The target is the energy transducer TonB from an unclassified Paraburkholderia.

Target sequence: STPPTGQILMTWQGRFIAHLARYQRFPAQAQRRGEQGVVMMNVTLSRTGQVLSMAIATTSGHADLDGQAQARITRAEPLPAFPPEITVQQMELLIPLRFTLQ

Starting minibinder: MKAKVEIVGLMIIMDDADADDVVAAGSGSESDSASARRIKAMVAELSRSLAENSGNDDESRRRRREIKERYIKRFQRAFEEAARQ

The two are predicted to dock like this:
Amino acid sequence: STPPTGQILMTWQGRFIAHLARYQRFPAQAQRRGEQGVVMMNVTLSRTGQVLSMAIATTSGHADLDGQAQARITRAEPLPAFPPEITVQQMELLIPLRFTLQ
Amino acid sequence: MKAKVEIVGLMIIMDDADADDVVAAGSGSESDSASARRIKAMVAELSRSLAENSGNDDESRRRRREIKERYIKRFQRAFEEAARQ
Repeated sequence: STPPTGQILMTWQGRFIAHLARYQRFPAQAQRRGEQGVVMMNVTLSRTGQVLSMAIATTSGHADLDGQAQARITRAEPLPAFPPEITVQQMELLIPLRFTLQ
Repeated sequence: MKAKVEIVGLMIIMDDADADDVVAAGSGSESDSASARRIKAMVAELSRSLAENSGNDDESRRRRREIKERYIKRFQRAFEEAARQ
């Protein structure tokens, strides 16, 4: 039988997070300045993994961290395509990226 | 000084004309932390609220949009709290 829609989305989420994580970089200037924070990205994604629109839903408080988050999502295109069981043409995603220094 | 960038979670909102309702969220961790359980509970509550307003008339669609907007703000706050811990 067909897996439940929630289970299919959880599998896709794992692929999405793993894929996007490979592209994340902490900006060197932000590190030297001791900048930290969380940026919440609002991304609309097509079923083929293309970014249709992108906005900062919540700023980290630091423009260079915010801009880095946008740039690295763009660099990660194409993001994983929707599995065929998911029939919508686009999805809106909220993606929190945390920039921390130890 | 060690620098790290993490994807703390993911909230998915599907806005299909046929199914204006499925929202799933995951943390970057698969553990059953208190934060992960709270986010999971909010997803379940959102799903129930959308299902209660599943009609195709304009009023039901308006209520679903309002419900989604409210929960997006709650998710933003919850992710920010989890990320600062």

All structures and outcomes described here were computed from a structural model and remain unverified by experiment.

Trial 1 made the replacement F79K in the binder's second helix, where Phe79 lay against target Met40 and Pro96. Predicted binding was unchanged from the reference, the best design so far. The lysine hydrogen-bonded to the backbone of target Val38 and Thr59 and touched Thr58, perhaps offsetting the lost aromatic packing.

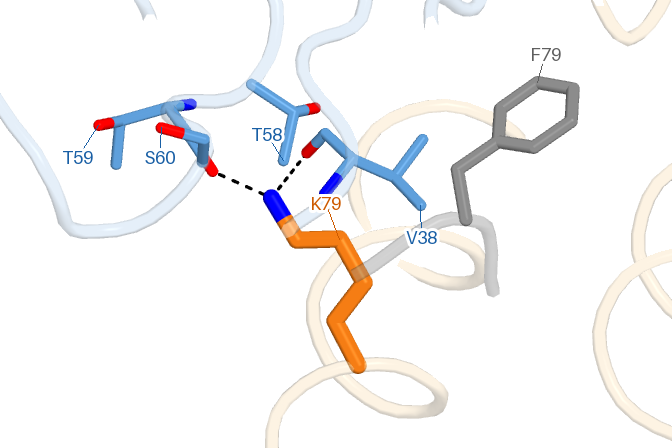
F79K near target Val38, Thr58, Thr59 and Ser60, with the old side chain gray (overlaid on the new pose), the new one orange and target residues blue. Here and below, any dashes link polar atoms that lie close in one sampled model; some don't hold up in repeat predictions, and the text doesn't count them.

Trial 2 tested G9D in the binder's second strand, where Gly9 only grazed target Leu94, Ile95 and Pro96. The variant ranked lower, and the model could not place it reliably. A carboxylate was probably a poor fit beside these nonpolar residues.

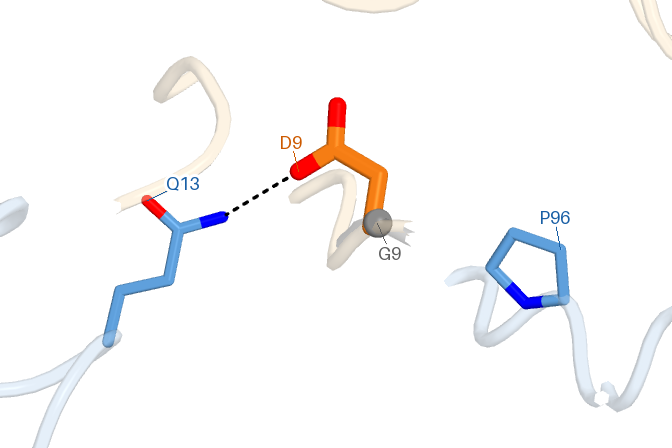
G9D with target Gln13 and Pro96.

Trial 3 put a hydrophobic side chain at the same lightly contacting glycine, with G9I. Predicted binding was reduced, again without a dependable pose. Charge alone therefore seemed insufficient as an explanation: the site may lack room for a side chain, or need glycine's backbone freedom.

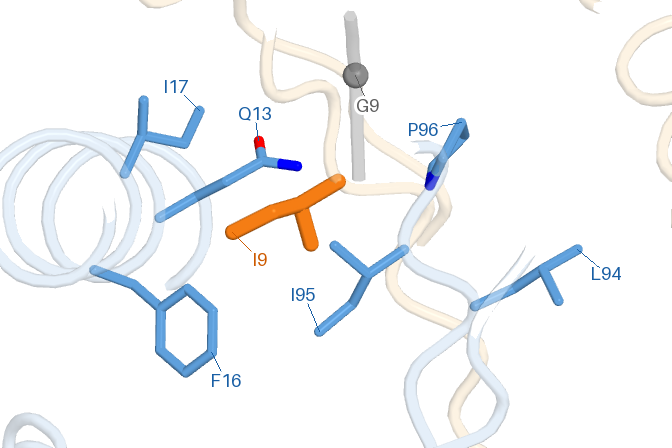
G9I with target Gln13, Phe16, Ile17 and Leu94 to Pro96.

In trial 4, I13V shortened a second-strand residue that touched target Glu92 and paired with its backbone. The ranking held steady. Valine lost the packing but kept the backbone hydrogen bond, apparently the more important interaction.

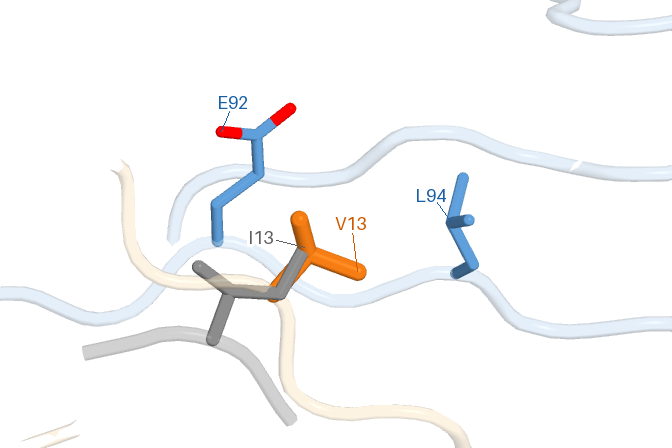
I13V with target Glu92 and Leu94.

Trial 5 combined K2Y and G9M. Binder Lys2, in the first strand, paired with the backbone of target Gln102, while Gly9 skimmed the target's Leu94 to Pro96. The pair was predicted to destabilize the complex, and no reliable arrangement emerged. Losing the glycine could account for this, so the tyrosine's effect remained unknown.

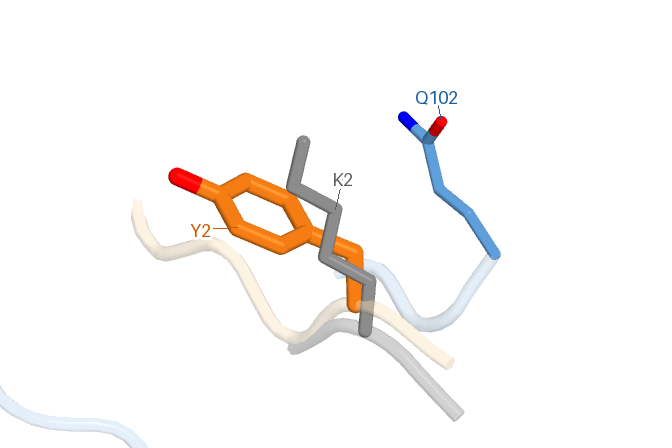
K2Y with target Gln102.

Trial 6 joined I7V with A24E. Binder Ile7, in the loop between the first two strands, rested on target Ile17, Leu20 and Ala21; Ala24, in the third strand, brushed target Gln13. Predicted binding was unchanged. Valine retained those partners and added target Leu97, while the glutamate stayed peripheral, suggesting that a smaller aliphatic residue could serve this hydrophobic patch.

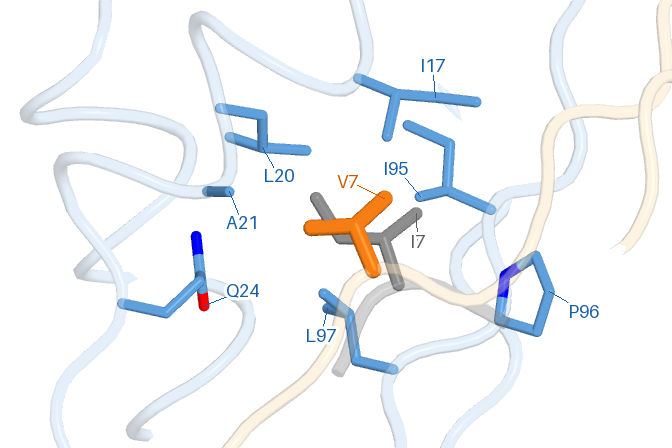
I7V with target Ile17, Leu20, Ala21, Gln24 and Ile95 to Leu97.

Trial 7 introduced A83E where the binder's second helix met target Val38. It ranked level with the reference. The glutamate made only glancing contact with target Gly37 and Val38, so the alanine's packing had probably contributed little.

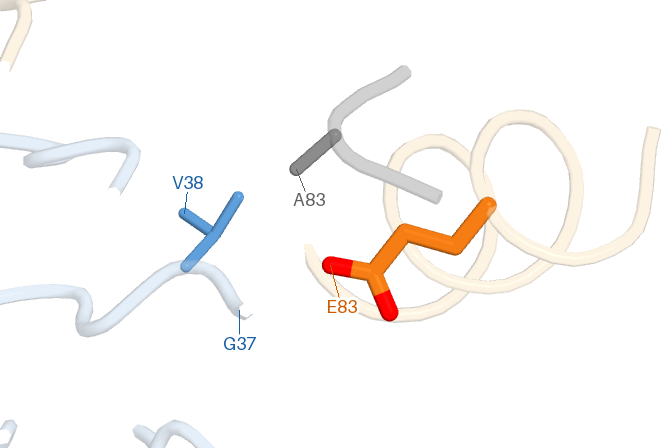
A83E near target Gly37 and Val38, with the old binder overlaid on the new pose.

Trial 8 paired L10I with A25R. Binder Leu10, in the second strand, sat against target Gln13, Phe16, Leu93 and Ile95, and third-strand Ala25 hardly reached Gln13. The ranking did not shift. Isoleucine exchanged target Ile95 for Ile17, which the arginine also touched; hydrophobic coverage seemed broadly preserved.

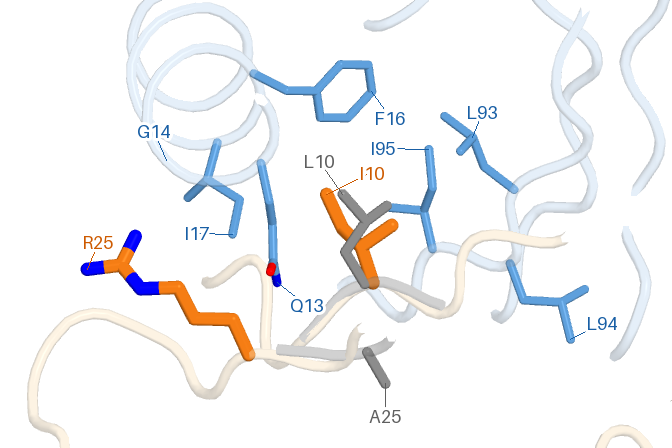
L10I and A25R with target Gln13, Gly14, Phe16, Ile17 and Leu93 to Ile95.

Trial 9 made Q76Y and A83Q in the binder's second helix. Gln76 had faint contact with target Met40, Ala57 and Leu94, and Ala83 touched target Val38. Predicted binding stayed about the same. Tyrosine settled against Met40 and glutamine kept the Val38 contact, suggesting a tolerant surface with little reward for bulk.

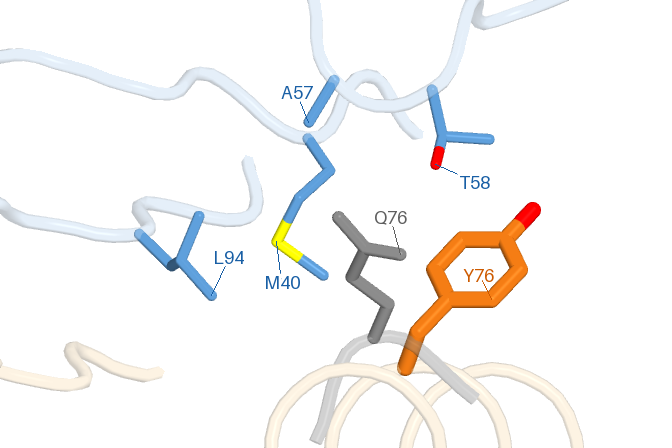
Q76Y with target Met40, Ala57, Thr58 and Leu94.

Trial 10 tried L10M at the binder leucine contacting target Gln13, Phe16, Leu93 and Ile95. The complex's predicted stability was unaffected. Methionine reached the same partners, consistent with a site that accepted several hydrophobic shapes.

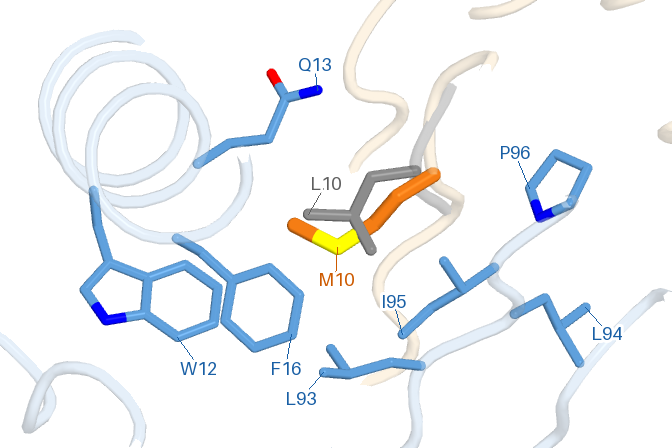
L10M with target Trp12, Gln13, Phe16 and Leu93 to Pro96.

In trial 11, A83V enlarged the binder alanine beside target Val38. It ranked alongside the reference. Valine kept that contact and added packing and a backbone hydrogen bond with target Arg98, gains that did not explain the flat result.

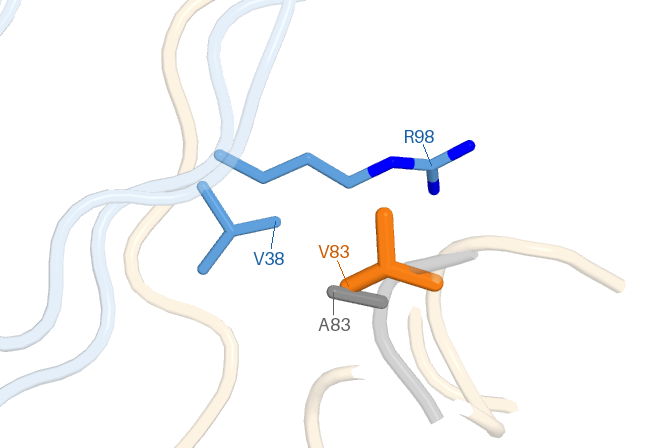
A83V with target Val38 and Arg98.

Trial 12 combined V5T and M11S. Binder Val5, in the first strand, nestled against target Gln24, Phe26 and Phe99, while Met11 packed and backbone-paired with target Leu94. Predicted binding was reduced, and the pose became uncertain. Each replacement put a hydroxyl into a largely nonpolar contact, and either could have been responsible.

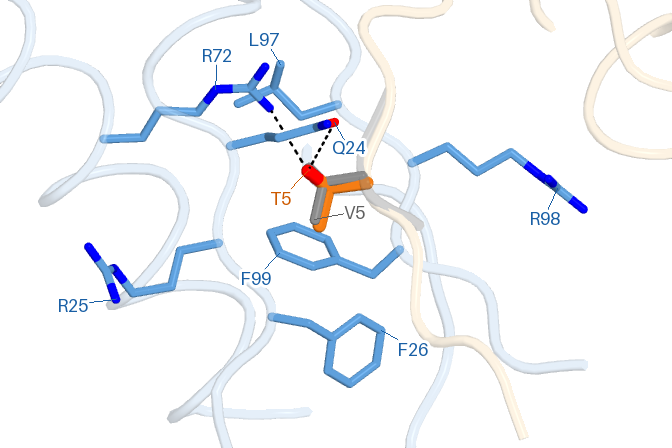
V5T with target Gln24 to Phe26, Arg72 and Leu97 to Phe99.

Trial 13 brought together V5K and V8D. Binder Val5 faced target Gln24, Phe26 and Phe99; loop residue Val8 touched target Pro96 and Arg98 and paired with the Pro96 backbone. The variant ranked lower and lacked a trustworthy pose. Charges in place of nonpolar packing were a plausible cause, though their effects could not be separated.

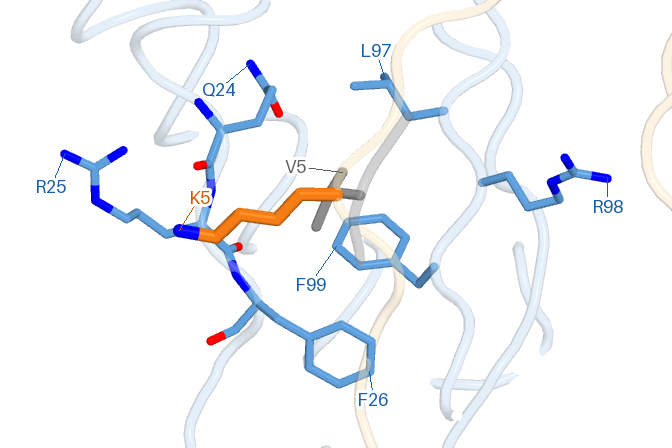
V5K, overlaid on the earlier design's pose, with target Gln24 to Phe26 and Leu97 to Phe99.

Trial 14 made V8P alone, at the same valine bordering target Pro96 and Arg98. Predicted binding was improved, and this design became the reference. Proline, lacking an amide hydrogen, gave up the backbone bond but kept both packing partners. Its ring may have fixed the loop in a suitable bend. Elsewhere, binder Lys68 gained a salt bridge to target Glu92, although binder Asp15 also approached that like charge.

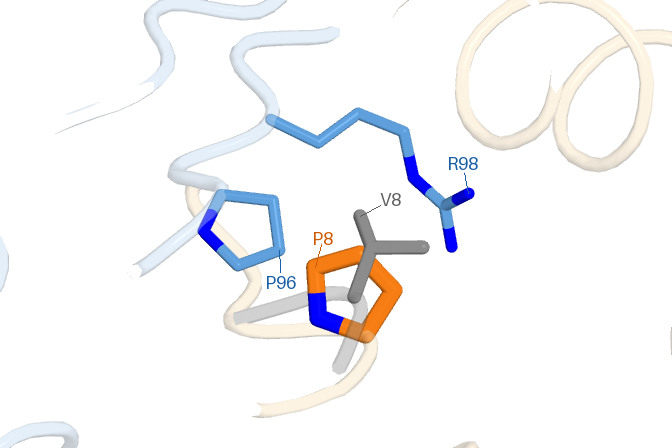
V8P with target Pro96 and Arg98.

Trial 15 tested A25I at a binder alanine that now rested on target Gln13. It ranked lower than the reference. Isoleucine kept that contact and added target Met10, so the contacts did not explain the decline. Since arginine had been tolerated here alongside L10I, branching near the backbone was a likelier problem than size.

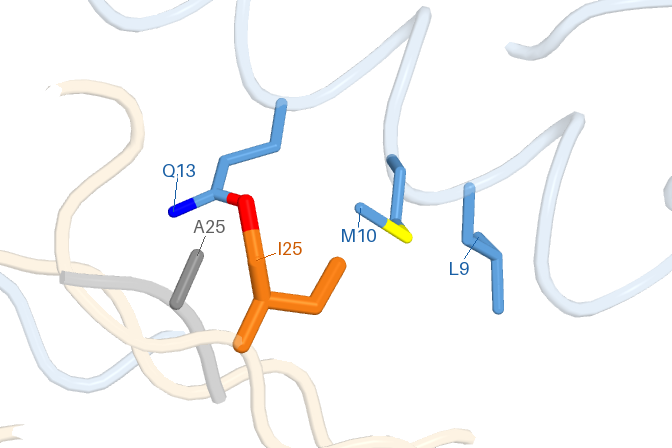
A25I with target Leu9, Met10 and Gln13.

In trial 16, V5A trimmed the binder valine then touching target Gln24, Arg25, Phe26 and Phe99. The replacement was predicted to stabilize the complex and was carried forward. Alanine kept the Gln24 and Phe99 packing, and its backbone hydrogen-bonded to target Gln24 and Arg72. A small nonpolar side chain probably let the strand sit closer, as threonine and lysine may not have done.

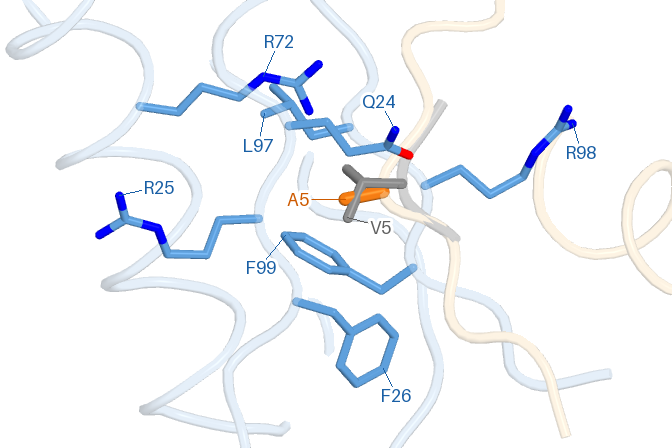
V5A with target Gln24 to Phe26, Arg72 and Leu97 to Phe99.

Trial 17 applied I7F to the binder isoleucine, by then lying against target Ile17, Leu20 and Arg72. Predicted binding was reduced. The ring left Arg72 and reached target Phe16, Ile95 and Pro96, while binder Ala5 lost its hydrogen bond and packing with target Gln24. The extra bulk may have displaced the neighboring strand.

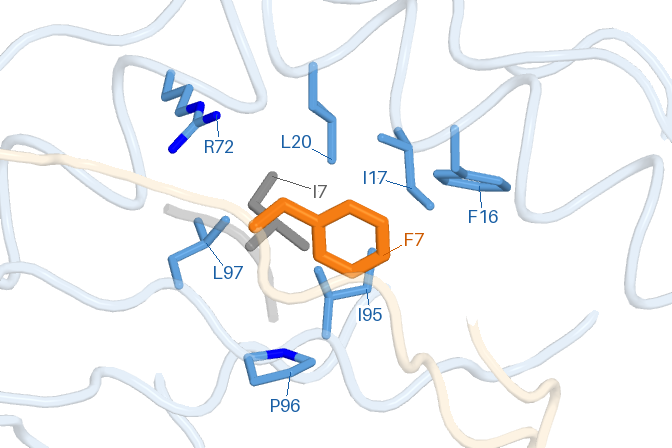
I7F with target Phe16, Ile17, Leu20, Arg72 and Ile95 to Leu97.

Trial 18 combined G26L and K40R. The backbone of binder Gly26, in the third strand, hydrogen-bonded to target Gln13; Lys40, in the first helix, had no lasting target contact. The pair ranked higher and became the reference. Neither new residue engaged the target consistently, but binder Val23 gained a backbone hydrogen bond to Gln13, Ala25 packed against it, and Ile7 reached target Leu97. The benefit was probably indirect, through the binder's fold, and could not be assigned to either replacement.

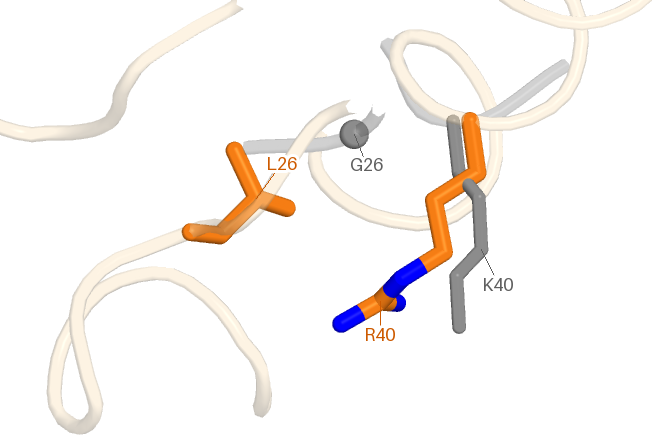
G26L and K40R, with the old binder overlaid on the new pose and no target residue close enough to draw.

The best design carried V5A, V8P, G26L and K40R. It ranked far higher than the start, with a confidently predicted interface.

Final minibinder: MKAKAEIPGLMIIMDDADADDVVAALSGSESDSASARRIRAMVAELSRSLAENSGNDDESRRRRREIKERYIKRFQRAFEEAARQ

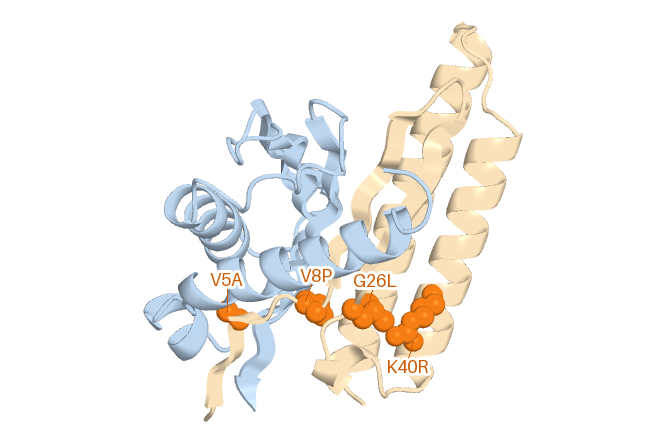
The final complex, with the target pale blue, the binder pale orange and side chains differing from the start as orange spheres.

Overall, the predictions favored backbone pairing along the target's Glu92 to Gln102 strand, through binder Lys2, Lys4, Glu6, Met11 and Ile13. Between these, they favored small Ala5 against target Gln24 and Phe99, an aliphatic residue at position 7 against target Ile17 and Leu20, proline at 8 and glycine at 9. Binder position 10 accepted leucine, isoleucine or methionine beside target Phe16 and Leu93, and Ile12 covered target Trp12 and Met91. Salt bridges from binder Glu6 and Glu30 to target Arg98, and from Lys68 to target Glu92, completed the modelled interface, though their value was untested. Helix positions 76, 79 and 83 were permissive but yielded no gain. The predictions argued against replacing binder Gly9, against phenylalanine at 7 or isoleucine at 25, and, less certainly because they were tried only in pairs, against polar or charged residues at 5, 8 and 11.